# Fitting a nanobody to an ATPase N-terminal domain

The surface covered by this nanobody consisted largely of beta strands, bordered by loops and a short stretch of helix. It mixed hydrophobic side chains with charged and polar ones, and belonged to an ATPase F1/V1/A1 complex alpha/beta subunit N-terminal domain-containing protein.

Target sequence, possibly one domain of the protein: MEFPHLKKNLGCITQIIGPVLDVAFPPGKMPNIYNALVVKGRDTVGKEINVTCEVQQLLGNNHVRAVAMSATDGLTRGMEVIDTGAPLSVPVGGATLG

Starting nanobody (VHH): QVQLQESGGGLVQAGGSLRLSCAVSGSIFSIISMDWYRQAPGKQRELVASLFVDGITPYADSVKGRFTITRDNAKNTVYLQMNSLKPEDTAVYYCHADVSSRSTGRRISEYWGQGTQVTVSS

All structures and binding outcomes here came from computation, not experiment. Residues were numbered sequentially along each chain, without an antibody numbering scheme. A script made each variant from the working design, meaning the best one so far.

## F52->W

The binder's F52, in CDR2, rested against target K8, I82 and T84. Following F52->W, the target was predicted to be bound far more weakly than by the starting design, and the change was dropped. No reliable pose emerged. The larger indole may not have fitted the space that held a phenyl ring.

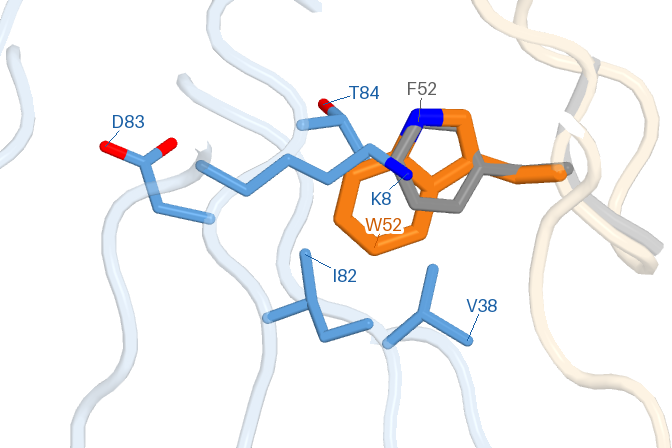
F52->W overlaid on the earlier pose near target K8, I82 and T84, with the old side chain gray, the new one orange and target residues blue. Only one of the repeated predictions is pictured each time, with dashes for its possible hydrogen bonds; a bond that most other predictions lack is treated as absent in the text.

## R107->Y

In CDR3, R107 only grazed target E80. The tyrosine variant had far lower predicted affinity than the working design and was discarded. It could not be placed with confidence, and so faint an original contact did not explain so large a loss.

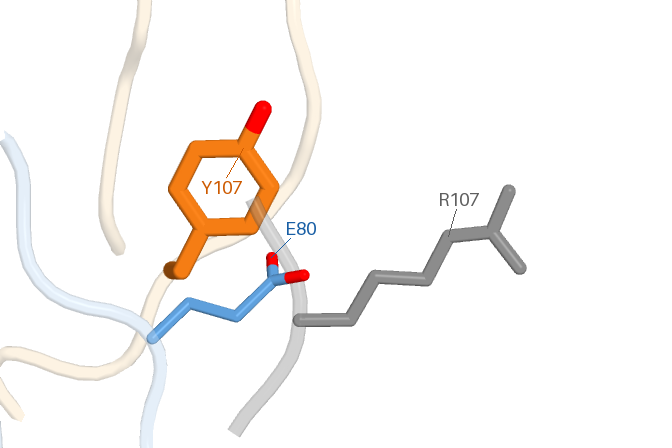
R107->Y overlaid on the earlier pose beside target E80.

## V53->P

V53 of CDR2 lay against target N50. Judged against the working design, V53->P improved predicted binding and was carried forward.

Proline kept that contact and added target V38. Elsewhere, binder R106 gained a hydrogen bond to target T76, while binder S33 lost one to target K8. The compact ring probably suited the nonpolar valine, and its restricted backbone may have steadied the loop.

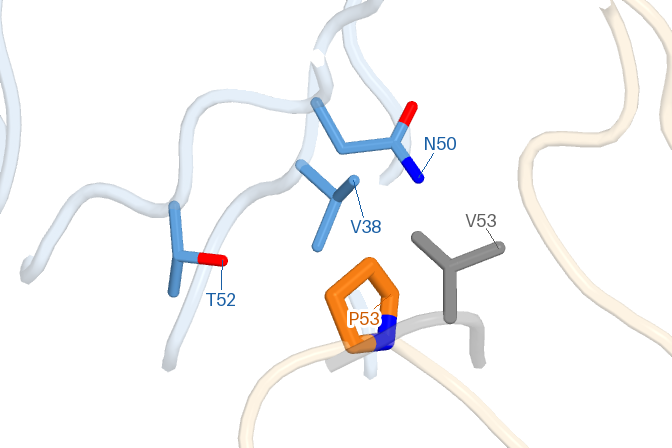
V53->P with target V38, N50 and T52.

## P53->R/D54->S

The new P53 touched target V38 and N50, and its CDR2 neighbor D54 hydrogen-bonded to target T52. The computed verdict on replacing both was a greatly impaired binder, so both stayed. The variant had no trustworthy pose. Arginine could have crowded the site, or serine could have fallen short of the threonine, but the effects were not separable.

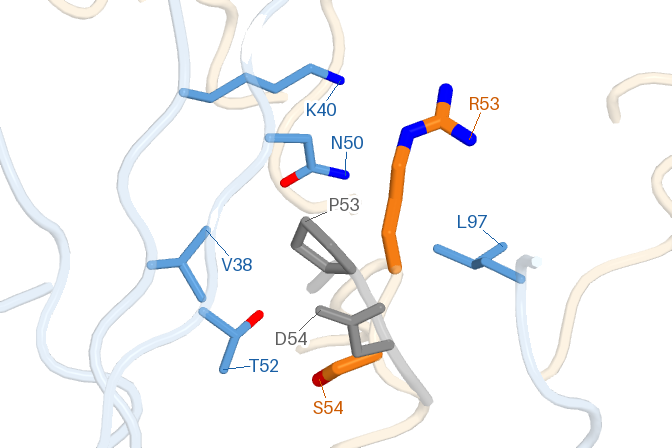
P53->R/D54->S with target V38, K40, N50 and T52.

## I56->Y/H96->D

I56 in CDR2 leaned on target T84 and L88, while H96 in CDR3 just brushed target K8. After the double change, binding was expected to be far weaker than with the working design, and it was set aside. No dependable complex was found. Tyrosine's bulk or the new charge at the base of CDR3 might have been responsible.

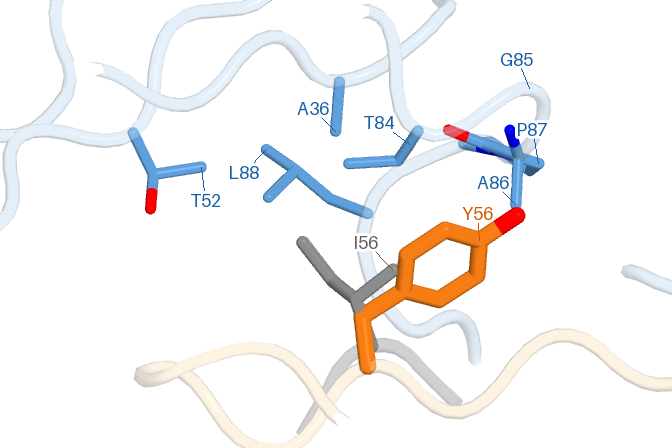
I56->Y overlaid on the earlier pose near target T84, A86 and L88.

## P58->N

P58, at the end of CDR2, sat against target A86. Predicted affinity was higher for P58->N, which joined P53 in the working design.

Asparagine preserved the contact and added a hydrogen bond to the backbone of target T84, although binder R106 lost its bond to target T76. An amide can pair with exposed backbone groups in a loop, as proline's side chain cannot, which plausibly explained the gain.

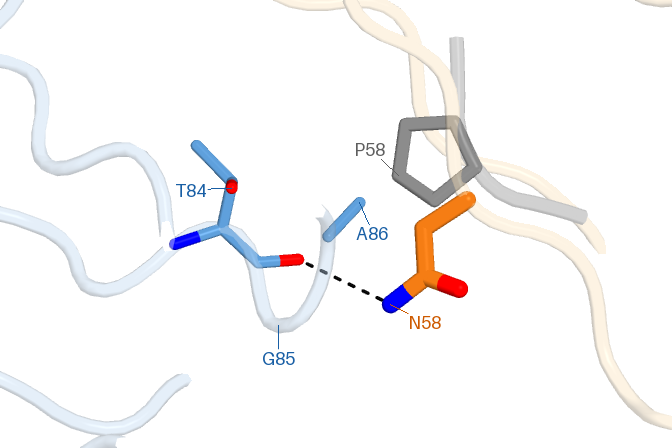
P58->N with target T84, G85 and A86.

## D98->W

D98 in CDR3 formed a salt bridge with target K8 and touched target I82. Relative to the working design, D98->W sharply diminished modelled binding and was rejected. No convincing pose remained, probably because a bulky neutral ring had replaced one of the lysine's charge partners.

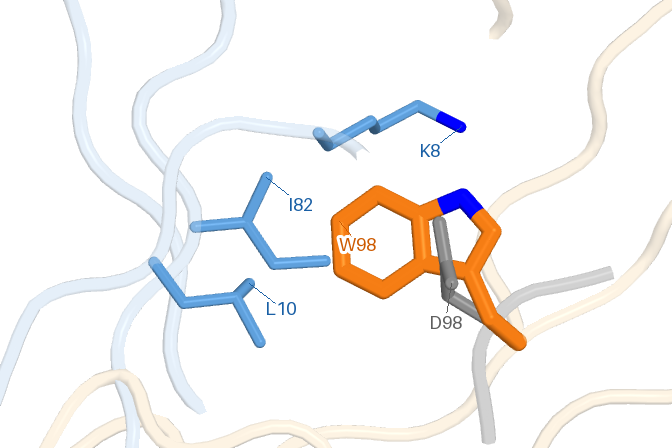
D98->W overlaid on the earlier pose near target K8, L10 and I82.

## R107->K

This change kept the positive charge where CDR3 skimmed target E80. The predicted verdict was an equivalent binder, and arginine stayed. Lysine made the same marginal contact, while binder R106 lost its packing against target G78. Arginine's particular head group therefore seemed dispensable at position 107.

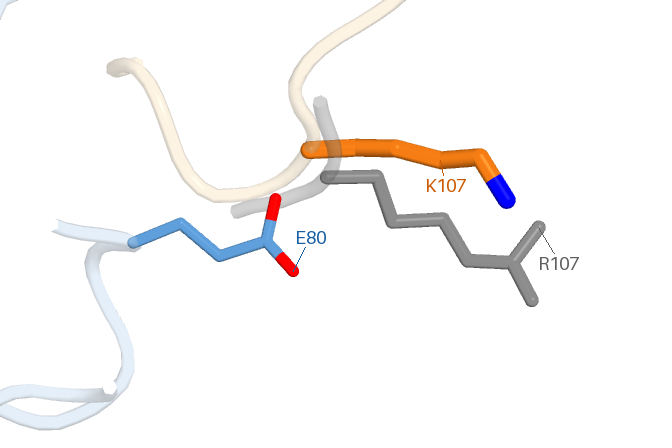
R107->K beside target E80.

## R107->Y/E110->D

Both CDR3 residues made only glancing contacts, R107 with target E80 and E110 with target K7. With both changed, the target was predicted to be held far less well than by the working design, and neither was kept. The pose was uncertain. Tyrosine's earlier result made it a suspect, but the effect of E110->D alone remained unknown.

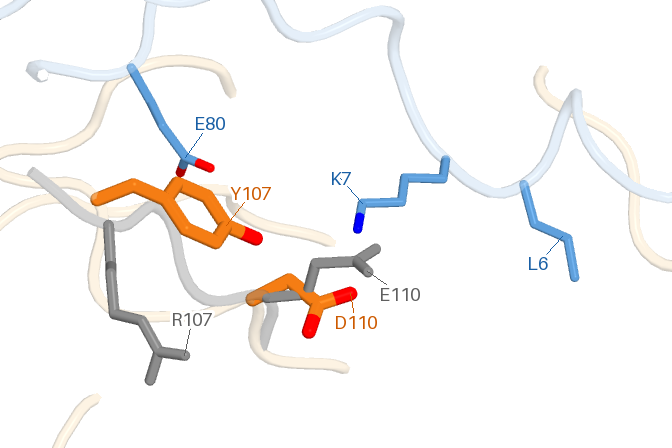
R107->Y/E110->D overlaid on the earlier pose near target L6, K7 and E80.

## S103->R/S109->D

In CDR3, S103 scarcely reached target R42, and S109 had no lasting target contact. The variant's computed affinity was similar to that of the working design, which stood. Neither new side chain engaged the target steadily, though binder R106 regained its hydrogen bond to target T76. Both charges may have faced solvent.

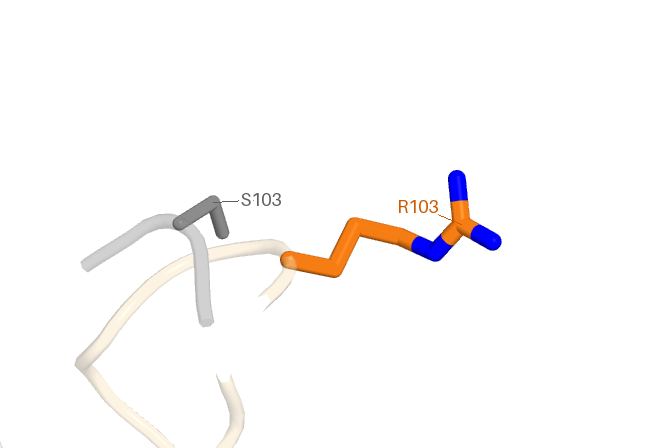
S103->R, with no target residue near enough to draw.

## G55->D

G55 of CDR2 lightly touched target S89. Compared with the working design, G55->D left predicted binding about the same and was not adopted. Aspartate made a backbone hydrogen bond to that serine, a reminder that an added bond need not yield a net gain, since polar groups give up water to form it.

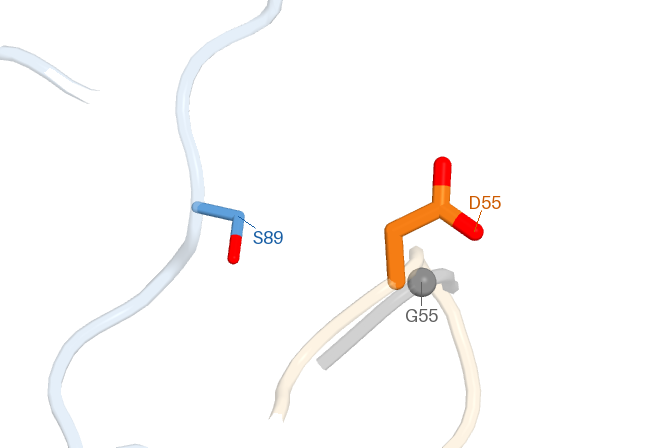
G55->D beside target S89.

## F52->E/I108->F

F52 in CDR2 covered target K8, I82 and T84. I108 in CDR3 lay against target E80 and I82, with a backbone hydrogen bond to the former. The modelled verdict was a severely impaired binder, and the pair was discarded.

No pose could be trusted. Both changes altered the packing around target I82, one adding charge and the other bulk, so either could have done the damage.

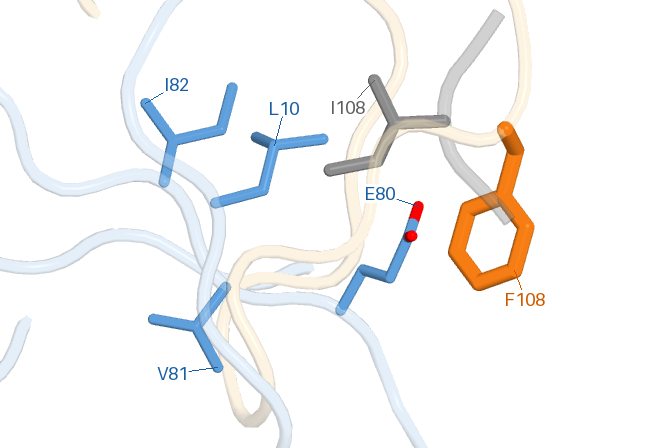
I108->F overlaid on the earlier pose near target L10, E80, V81 and I82.

## D98->F

Phenylalanine replaced the CDR3 aspartate that paired with target K8 and touched target I82. Following this change, predicted binding fell far below that of the working design, so D98 stayed. As with tryptophan, no reliable pose appeared, suggesting that an aromatic ring could not substitute for a small acid here.

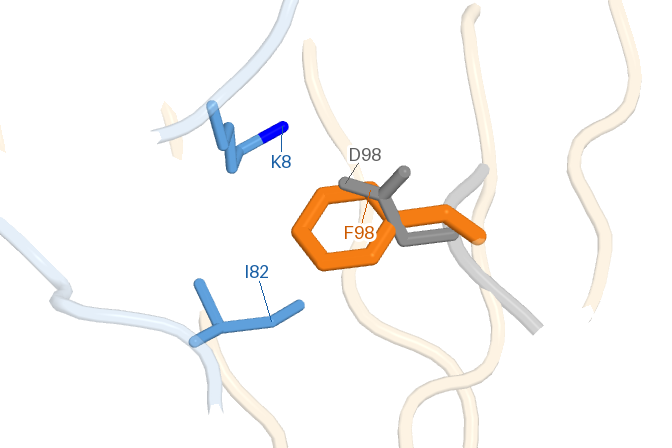
D98->F overlaid on the earlier pose near target K8 and I82.

## G105->N

G105 in CDR3 brushed target M79 and E80. Expected affinity was similar for G105->N, leaving the working design as it was. Asparagine found no steady partner, which may explain its small effect, although binder S30 gained a hydrogen bond to target E48.

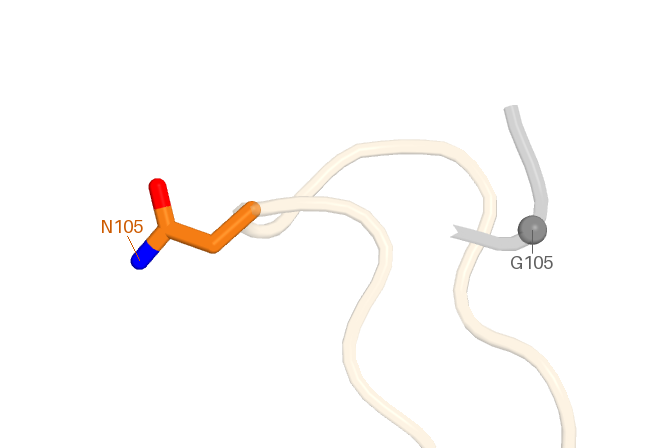
G105->N, with the earlier binder overlaid on the new pose and no target residue near enough to draw.

## F29->N

F29 in CDR1 made a backbone hydrogen bond to target K40 and rested on target E48. Judged against the working design, F29->N made little difference to predicted binding and was not retained. The backbone bond survived, while the ring's contact disappeared, as did that of binder R106 with target G78. The ring had apparently contributed little.

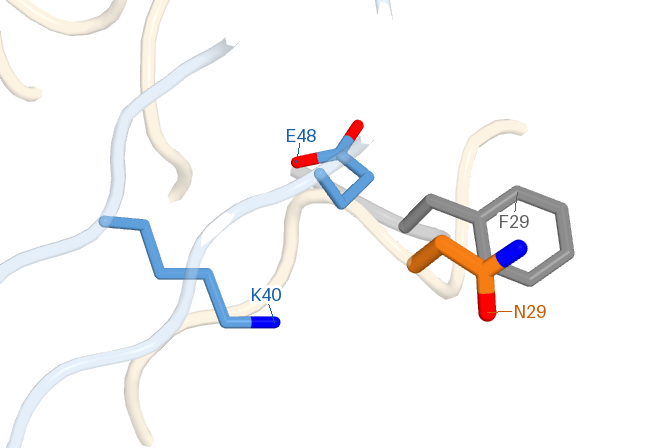
F29->N with target K40 and E48.

## D98->E

This change lengthened the CDR3 acid beside target K8 and I82 by one methylene group. The computed verdict was a much poorer binder, and it was rejected.

Glutamate still formed the salt bridge, but packed against target K8 instead of I82, and binder R106 lost its packing on target G78. Together with the aromatic variants, this suggested that the site needed aspartate's short reach, and that charge alone was insufficient.

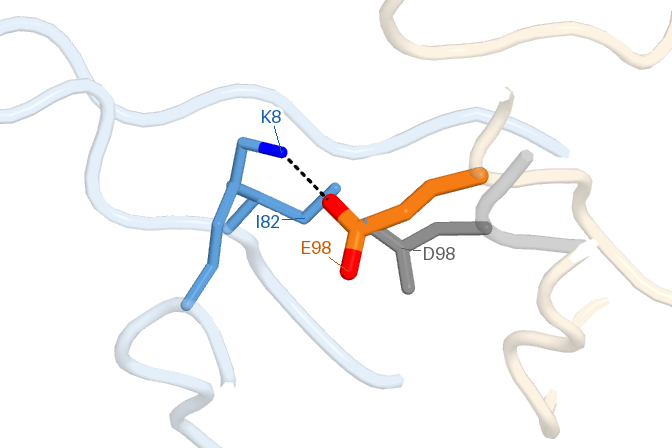
D98->E with target K8 and I82.

## S100->R/G105->A

Within CDR3, S100 lay against target K40, and G105 grazed target M79 and E80. Following both changes, the target was predicted to be bound better, and the variant became the working design.

R100 hydrogen-bonded to the backbones of target K40 and E80 and touched target G41. A105 met target D43, and binder R106 settled against target M79. In exchange, binder F29 and I31 lost backbone bonds to target K40, and binder R106 lost its bond to the backbone of target R77. Arginine may have bridged two strands while alanine added packing, but neither change was tested alone.

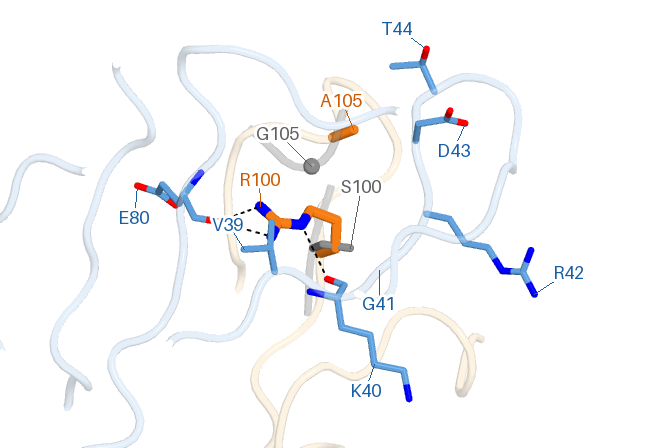
S100->R/G105->A with target K40, G41, D43 and E80.

## R107->Y with R100 and A105 present

In the updated CDR3, R107 still made only slight contact with target E80. Predicted affinity was far lower for the tyrosine variant, which was dropped.

Y107 had no steady target contact, and packing was lost between binder F29 and target R42, binder F52 and target V38, and binder R100 and target G41. Since lysine had been tolerated, a flexible, positive side chain may have supported the binding arrangement indirectly.

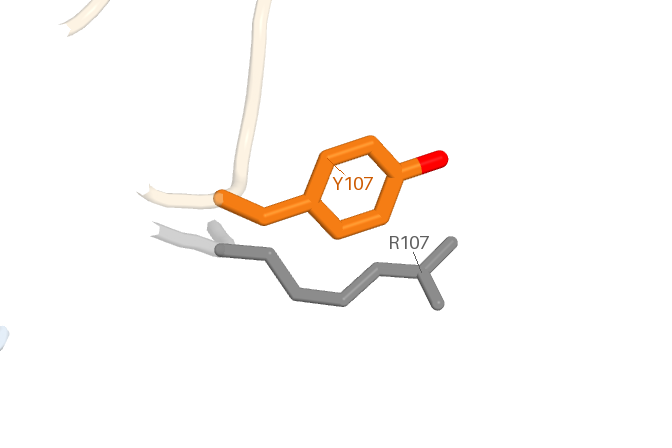
R107->Y, with the earlier binder overlaid on the new pose and no target residue near enough to draw.

## D54->E

D54 in CDR2 hydrogen-bonded to target T52. Against the working design, D54->E greatly diminished modelled binding and was not kept.

Glutamate hardly touched the threonine, and binder F29, I32 and D98 lost packing on target R42, V38 and I82, respectively. New contacts, including a hydrogen bond from binder S33 to target K8 and a salt bridge from binder E110 to target K7, did not compensate. The longer acid may have shifted the whole nanobody on its site.

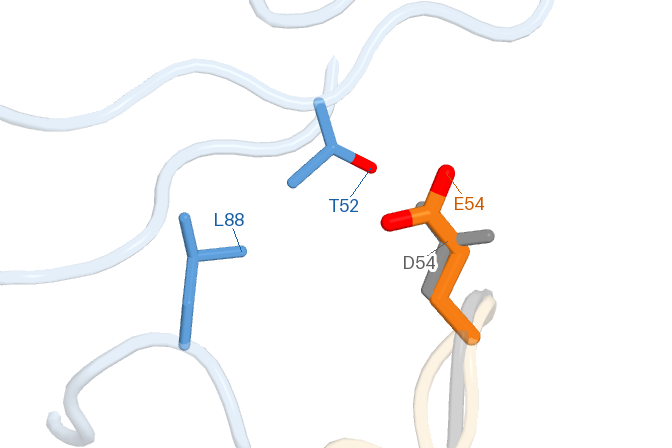
D54->E with target T52 and L88.

## The resulting design and the target's preferences

The best design carried V53->P/P58->N/S100->R/G105->A. It was predicted to bind far better than the start, with a confidently modelled interface.

Final sequence: QVQLQESGGGLVQAGGSLRLSCAVSGSIFSIISMDWYRQAPGKQRELVASLFPDGITNYADSVKGRFTITRDNAKNTVYLQMNSLKPEDTAVYYCHADVRSRSTARRISEYWGQGTQVTVSS

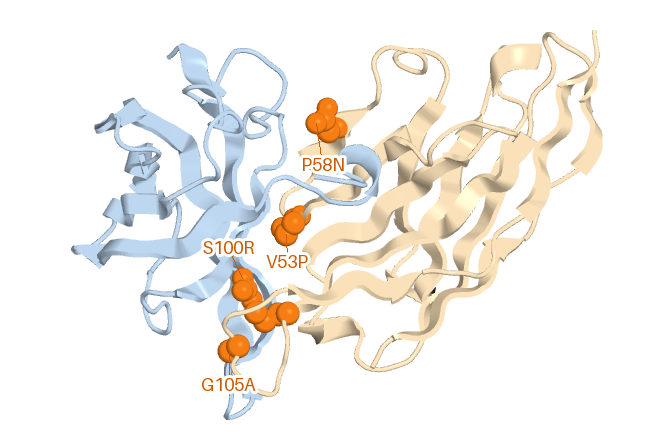
The final complex, with the target pale blue, the binder pale orange and side chains that differ from the start as orange spheres.

The predictions favored a binder that met target K8 with the acids D35 and D98, and covered target V38, I82, T84 and L88 with the hydrophobic I32, F52, I56 and I108. Binder R106 and I108 held target E80 through backbone hydrogen bonds, while framework Y37 and R45 rested on target L6. Around this core, the models preferred a compact proline at binder position 53, an amide at 58 to reach the target's backbone, and arginine at 100 together with alanine at 105.

The changes tried at binder positions 29, 55, 103 and 109 made little predicted difference. The models disfavored tryptophan at 52, aromatics at 98, and tyrosine at 107, where arginine or lysine served. At both 54 and 98 they favored keeping the short aspartate, since even glutamate, with the same charge, brought a large loss in predicted binding.